# Antibody recognition of an acidic face on a thioredoxin family protein

A surface crowded with carboxylates poses a chemical problem: each one that a binder covers loses water and needs a polar partner in return, while the nonpolar groups between them call for close packing. The target here, a thioredoxin family protein from Microbacterium, presented such a surface across its strands, loops and a helical stretch. The binder was an antibody Fv.

Target sequence: MDAVTTLTIISKPDCHLCDVAREIVDTVVADLPEDAVEVEELSILDDPALYAQWWEKIPVVLIDDRLHAHWRLSPDRLRAALEDASAPASPVPPTPEESA

Starting Fv: VH: EVQLVQSGAEVKKPGSSVKVSCKASGGIFRYDIISWVRQAPGQGLEWMGGIAILFGTTNYAQKFQGRVTITADESTSTAYMELSSLRSEDTAVYYCARRQSFITPLDIWGQGTLVTVSS VL: NFMLTQPHSVSESPGKTVTISCTRSSGSKITRRIYWYQQRPGSAPTTVIYRGDERASGVPDRFSGSIDSSSNSASLTISGLKTEDEADYYCQSSDSPTRGLVFGGGTKLTVL

The predicted pose of the binder on its target:
Amino acid sequence: MDAVTTLTIISKPDCHLCDVAREIVDTVVADLPEDAVEVEELSILDDPALYAQWWEKIPVVLIDDRLHAHWRLSPDRLRAALEDASAPASPVPPTPEESA
Amino acid sequence: EVQLVQSGAEVKKPGSSVKVSCKASGGIFRYDIISWVRQAPGQGLEWMGGIAILFGTTNYAQKFQGRVTITADESTSTAYMELSSLRSEDTAVYYCARRQSFITPLDIWGQGTLVTVSS
Amino acid sequence: NFMLTQPHSVSESPGKTVTISCTRSSGSKITRRIYWYQQRPGSAPTTVIYRGDERASGVPDRFSGSIDSSSNSASLTISGLKTEDEADYYCQSSDSPTRGLVFGGGTKLTVL
């Protein structure tokens, strides 16, 4: 059995899409075995690199520190990804488009 | 290529302070988190604290809270670590190192600065 | 707000396999956010393993990482040991609430 899967929500305060993403994450994770997924949330207002990389694309969801989705989250695709957490992840996406 | 170059070795007396500099080149300094890690002779790596440059925010390991101050100067791309009330136990090599976010490892390390505290 | 515990030293002969453990203290579960560093004498550390099991660029295939949630530990395994592998090895994770770094105590690998 592999490690607990970490799901990270990258967000900011006063973000409606972030509220929607949190609700979807809560719903999907509640259907999984207890302790299968650890959820954390990081604000772009606290992390300079996440700000630079993601400020135009929040909310962002990472699974084990790899990009899963941004802006809008599909419950079905999220569930599938979390159920596949023990399998090799999709190829590491190219560096997110640079935001100058 | 991103590089971190630190100030030279220092010999200090107990009770004094030391300030080590860490100059970055070859990259964008403002989006980095500069962390400070020390290593006493024959001992392991010990995180002291760090600074998120863009926001000017610092966090410190509890062991060093009150004795360490970490600052940065964007105009010179230089971070500083000052450790006060030095004791012989503070004899160590002090590294600065970069991480690009709180979820990444330290990928660029300075060469280290030996600080010797002797009576 | 957790500790990572490593054996103080390990040794093994060239050509053999060694495993270095990194156990996270009870009260919180280990995640894939585990990094391994190699430090040769007189040098700064370099990253050899990312996210529990991904080799850094240029690191030989004989280095591998794994995580065992049942023992709350990560492992670095080096097969086909070479004398050049003699170094100190550190595991590291982050404490999410404080954003601080947590290092294991380090393991001296001797290749005899």

The structures were predictions, and every change in binding was estimated from them by a computational model, not measured. Binder residues are marked HC for the heavy chain or LC for the light chain, and numbering runs sequentially along each chain, not by an antibody scheme. Each trial was compared with the parent, meaning the best design up to that point.

## The CDR1 loops and the target's Asp64 loop

Trial 1 made the replacements LC R32N/R51Q. In CDR-L1, LC Arg32 lay against target Ala3 and Asp64, while LC Arg51 in CDR-L2 sat near another positive charge, target Arg66. The variant was expected to be a weaker binder, and no reliable complex was predicted. Removing two cations from an acidic site may have cost more than any relief of repulsion, although their effects were not separated.

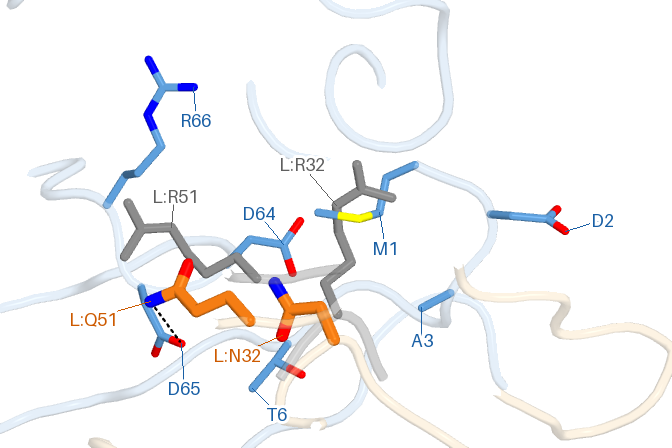
LC R32N/R51Q near target Ala3, Asp64, Asp65 and Arg66, with old side chains in gray, new ones in orange and target residues in blue. In every panel, a dashed line is a polar contact in that particular model; the text goes by what most predictions agree on, which may be fewer bonds.

Trial 2 combined HC Y31N with LC R32F. The CDR-H1 tyrosine had rested on target Ala52, and the arginine on target Ala3 and Asp64. Expected to be a much stronger binder, this design became the parent.

HC Asn31 only grazed target Pro48, but LC Phe32 spread across target Met1, Thr6, Asp64 and Asp65. The Fv also shifted, bringing HC Ile33 onto target Pro48, LC Thr31 onto target Glu38, and HC Ser101 into a hydrogen bond with target Asp47. HC Ala52 and HC Ile103 gave up packing contacts, and LC Arg51 left the vicinity of target Arg66. The broad ring contact and the new seating plausibly both helped, but neither replacement could be credited alone.

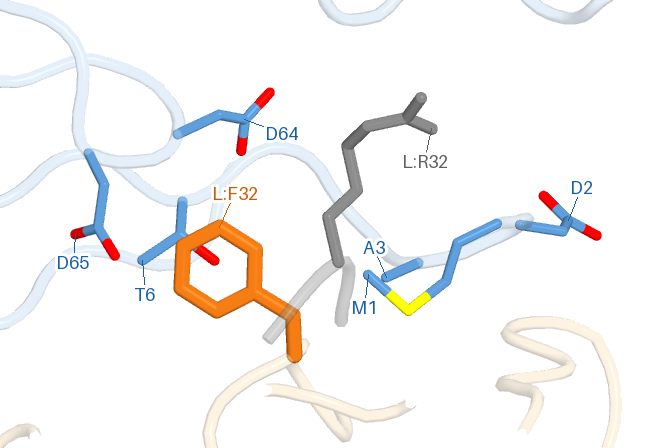
LC R32F among target Met1, Ala3, Thr6, Asp64 and Asp65.

## Around target Pro48 and the N-terminus

In trial 3, HC I33L exchanged the CDR-H1 isoleucine on target Pro48 for its isomer. The prediction was for a much weaker binder. Leucine still met the proline, and LC Ser96 gained a hydrogen bond to target Glu40, but LC Thr31 lost its packing on target Glu38, as did framework LC Ile67 on target Asp2. Moving one methyl branch apparently altered the fit as far away as the other chain.

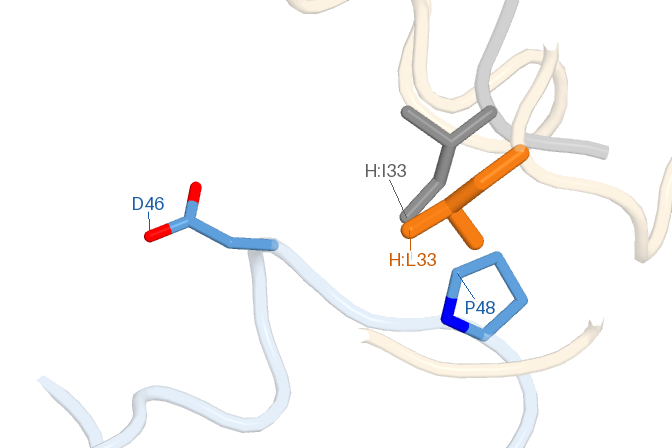
HC I33L beside target Asp46 and Pro48.

Trial 4 placed an aromatic ring at the same proline contact through HC I33Y. This too was expected to be a far weaker binder than the parent. The variant could not be placed with confidence, but taken with the leucine result it suggested a space suited to the compact, β-branched shape of isoleucine.

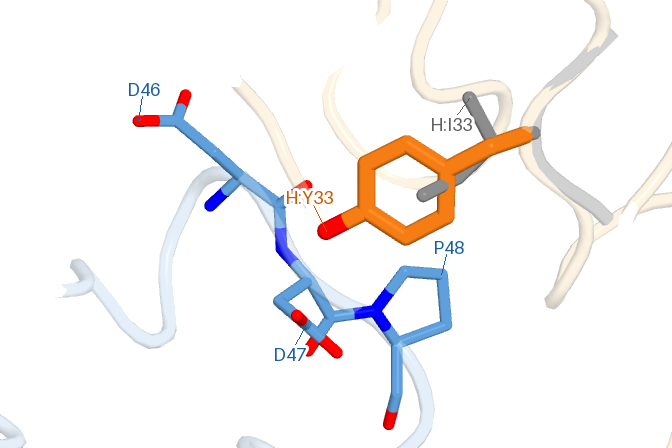
HC I33Y laid onto the parent's pose, with target Asp46, Asp47 and Pro48.

Trial 5 paired HC Q100I with LC F32R. In CDR-H3, HC Gln100 had shared a main-chain hydrogen bond with target Ala49, and LC Phe32 had covered target Met1, Thr6, Asp64 and Asp65. A much weaker binder was predicted, with no dependable bound structure. That was consistent with a useful role for the phenyl ring, though the heavy-chain replacement could also have contributed.

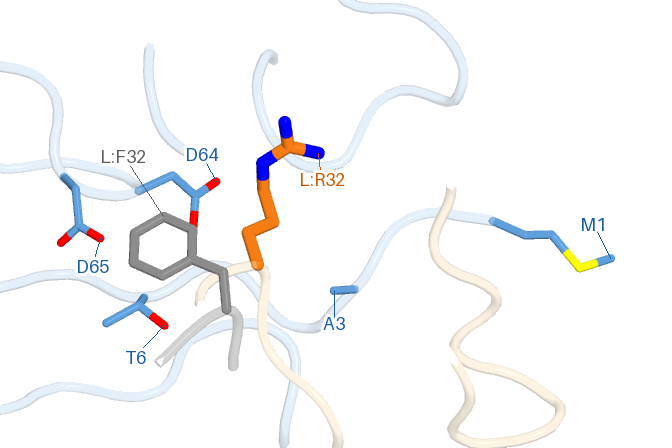
LC F32R facing target Met1, Thr6, Asp64 and Asp65.

Trial 6, HC F55Y, added a hydroxyl to the CDR-H2 ring that nestled among target Leu45, Asp46, Asp47, Pro48 and Tyr51. The result was expected to be a much weaker binder. Its binding geometry remained uncertain; the hydroxyl may have lacked room, or a partner to compensate for lost water.

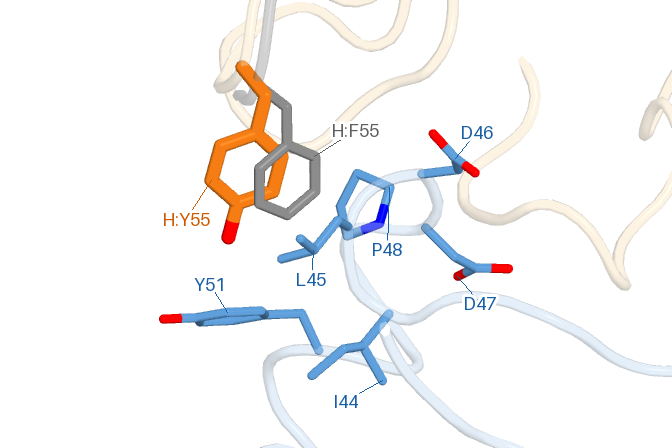
HC F55Y superimposed on the parent's pose, near target Leu45, Asp46, Pro48 and Tyr51.

Trial 7 added a hydroxyl elsewhere in that loop with HC A52S, where alanine had only brushed target Asp46. Again the variant was expected to be a far weaker binder. Serine lightly touched target Asp46 and Pro48, and LC Ser96 gained a hydrogen bond to target Glu40. Target Asp2, however, lost its packing with LC Ile67 and its main-chain hydrogen bond with LC Ser69, so even this marginal position seemed to influence how the whole Fv sat.

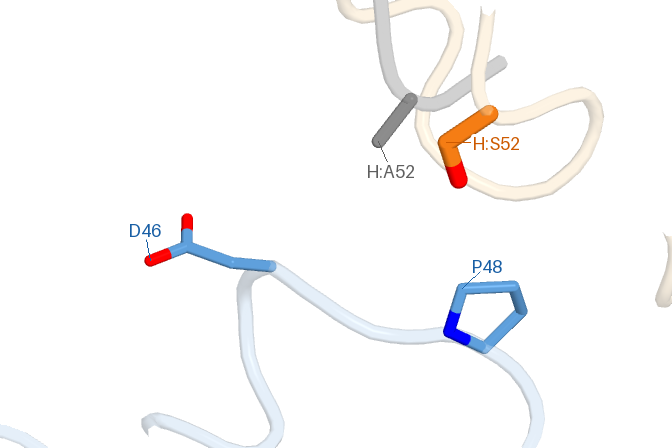
HC A52S next to target Asp46 and Pro48.

Trial 8 changed two charges with LC T31E/D53K. The threonine had leaned on target Glu38, and the CDR-L2 aspartate on target Met1. Together the replacements were expected to give a much weaker binder, and no trustworthy pose emerged. Repulsion between the new glutamate and target Glu38 was a plausible cause, but the lysine's share was unknown.

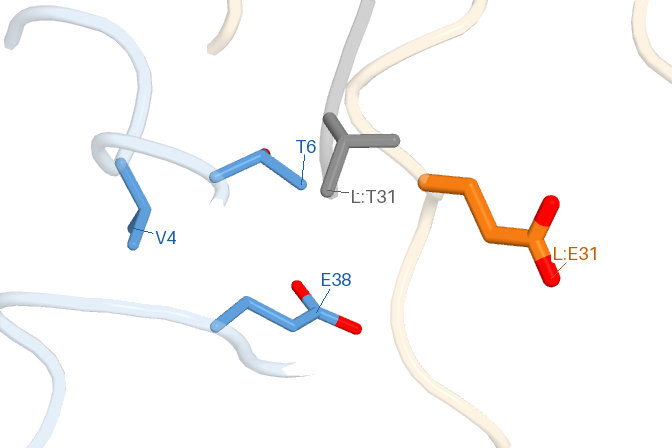
LC T31E with target Val4, Thr6 and Glu38.

## CDR-H3 beside target Asp47

Trial 9 introduced HC Q100V at the glutamine whose backbone bonded to that of target Ala49. The variant was expected to be a stronger binder and was carried forward. Valine made only glancing contact with target Asp47, Pro48 and Ala49, so the contacts did not explain the gain. A β-branched residue may have steadied the loop; the similarly branched isoleucine of trial 5 had been tested only alongside another replacement.

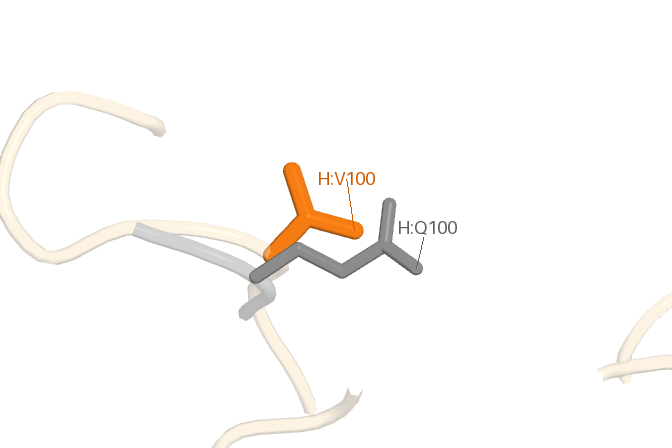
HC Q100V, with no target residue near enough to be drawn.

In trial 10, HC F102V replaced a residue that lay against target Asp46 and Asp47 and made a backbone hydrogen bond to the latter. A much stronger binder was predicted, and it became the parent. Valine kept the hydrogen bond and packed against target Leu42 and Asp47. HC Thr57 gained a hydrogen bond to the backbone of target Leu45, while HC Phe55 lost contact with target Asp46. The smaller side chain probably helped by meeting a leucine and leaving a carboxylate less covered by aromatic rings.

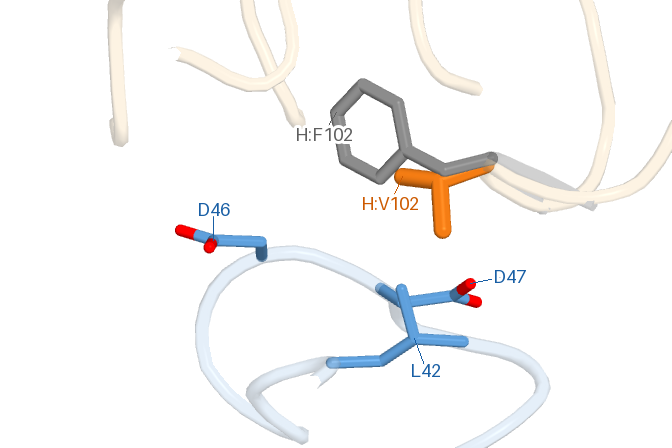
HC F102V against target Leu42, Asp46 and Asp47.

## The helical patch and the acidic strand

Trial 11 tested HC F55L, where the parent's ring touched target Leu45, Pro48 and Tyr51. The leucine variant was expected to be a far weaker binder. It scarcely reached target Leu45 and Asp46, while LC Lys29 lost its packing on target Glu38 and LC Ser69 lost a hydrogen bond to target Asp2. Considered with the tyrosine result, this implied a need for a broad, flat and wholly nonpolar side chain.

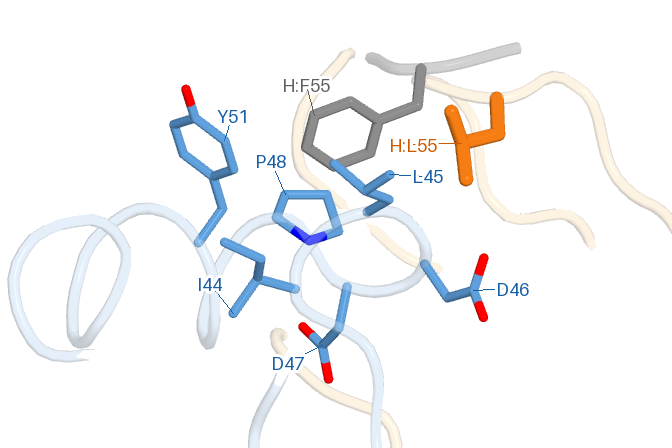
HC F55L by target Leu45, Asp46, Pro48 and Tyr51.

Trial 12, LC K29G, removed a CDR-L1 side chain. The lysine had lain along target Val4, Asp35 and Glu38, with a backbone hydrogen bond to Glu38. The expected outcome was a much weaker binder. Glycine kept only faint contact with target Val4 and Glu38, although LC Ile30 gained a main-chain hydrogen bond with target Val4. Lost packing, lost positive charge and a more flexible loop could all have played a part.

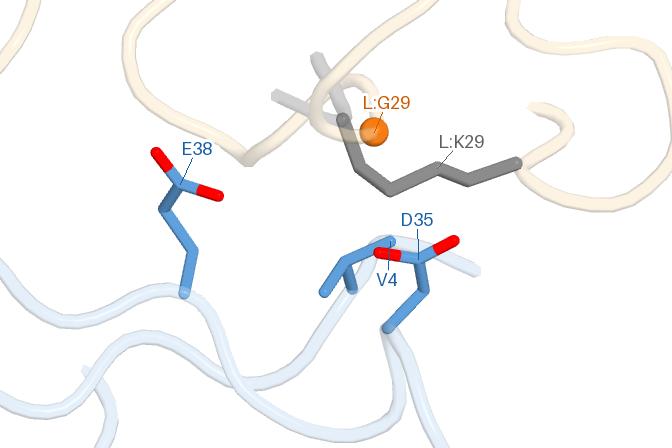
LC K29G alongside target Val4, Asp35 and Glu38.

Trial 13 combined HC F55M with LC K29S, altering both the ring on target Leu45, Pro48 and Tyr51 and the lysine on target Val4, Asp35 and Glu38. This design was also expected to be a much weaker binder, and its placement was unresolved. Methionine presumably could not reproduce the ring's face, nor serine the lysine's reach, though neither was tested alone.

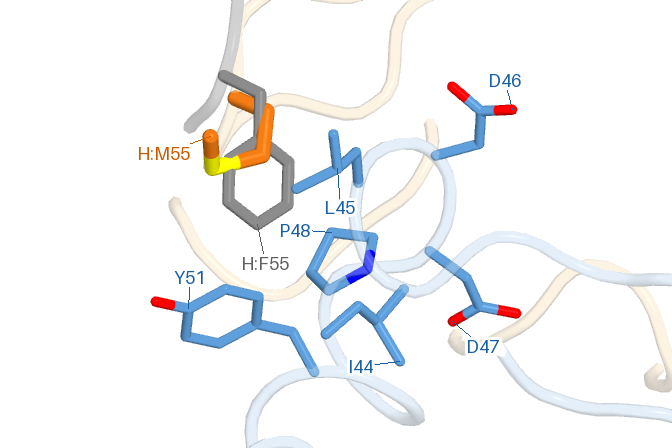
HC F55M near target Leu45, Pro48 and Tyr51.

Trial 14 made HC I103N at a CDR-H3 residue that skimmed target Leu42 and Asp47. A weaker binder was expected. Asparagine lightly touched target Glu40 and Leu42, and HC Phe55 lost its contact with target Pro48. The amide found no hydrogen bond on the target, and may have disturbed the heavy chain's packing without offering anything in return.

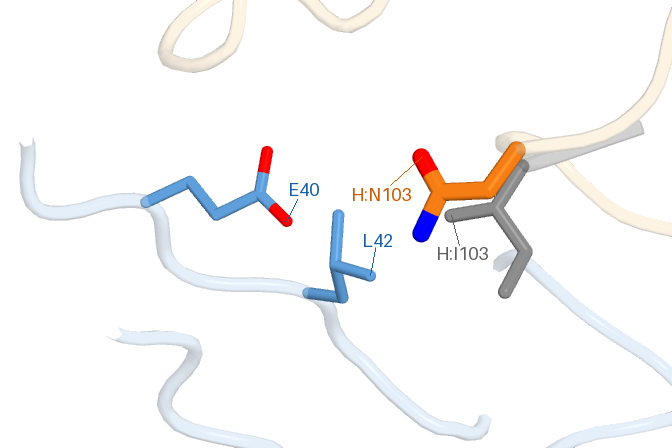
HC I103N beside target Glu40 and Leu42.

Trial 15 joined HC S101F to LC R33T. The serine had hydrogen-bonded to target Asp47, and the arginine had formed salt bridges with target Glu40 and Asp65. The pair was expected to produce a far weaker binder. No credible complex was obtained, but both replacements withdrew polar partners from carboxylates, and the ring may also have crowded the site.

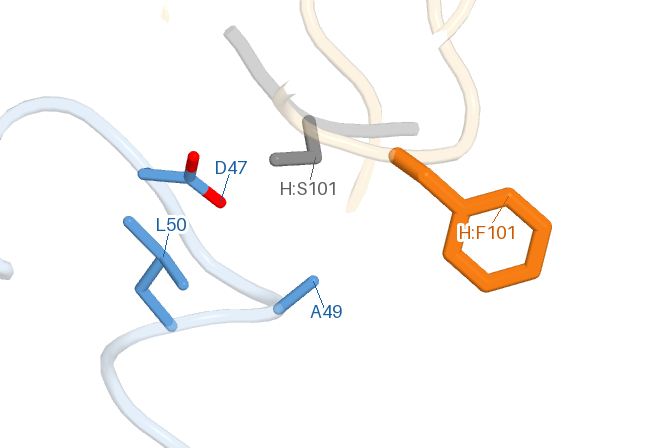
HC S101F laid onto the parent's pose, with target Asp47, Ala49 and Leu50.

## The interface as a whole

The best design of the series came from trial 10. It carried HC Y31N/Q100V/F102V and LC R32F, had a confidently predicted interface, and was expected to be a much stronger binder than the starting Fv.

Final Fv: VH: EVQLVQSGAEVKKPGSSVKVSCKASGGIFRNDIISWVRQAPGQGLEWMGGIAILFGTTNYAQKFQGRVTITADESTSTAYMELSSLRSEDTAVYYCARRVSVITPLDIWGQGTLVTVSS VL: NFMLTQPHSVSESPGKTVTISCTRSSGSKITFRIYWYQQRPGSAPTTVIYRGDERASGVPDRFSGSIDSSSNSASLTISGLKTEDEADYYCQSSDSPTRGLVFGGGTKLTVL

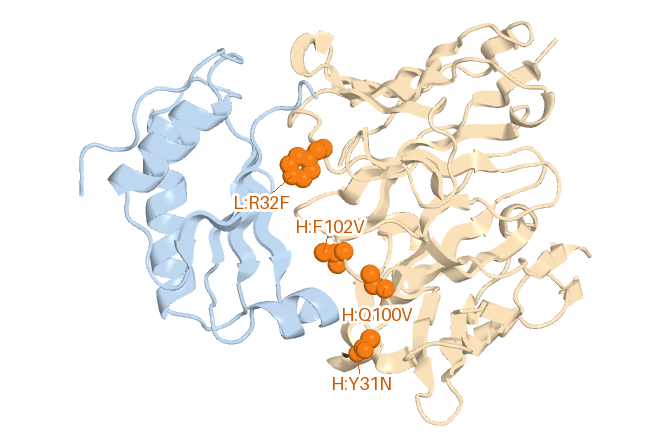
The final complex, with the target in pale blue, the binder in pale orange and side chains that differ from the start as orange spheres.

The predictions favored closely fitted nonpolar side chains on and beside the helical patch: isoleucine at HC 33 against target Pro48, phenylalanine at HC 55 across target Leu45, Pro48 and Tyr51, and a compact valine at HC 102 beside target Leu42. They also preferred HC Ala52, Val100 and Ile103, despite little direct contact. Near the target's N-terminus, the favored designs had phenylalanine at LC 32, though it was never varied alone, together with framework contacts from LC Ile67 and Ser69.

Around these patches, the favored designs met the target's acids with polar partners: HC Ser101 for Asp47, LC Arg33 for Glu40 and Asp65, LC Arg51 for Asp65, LC Arg99 for Asp46, and the long LC Lys29 beside Asp35 and Glu38. The predictions disfavored reshaping the side chains on target Pro48, adding hydroxyls at HC 52 or 55, and removing the side chain at LC 29. Less directly, through paired replacements, they also argued against stripping away the arginines or setting a new carboxylate against this acidic face.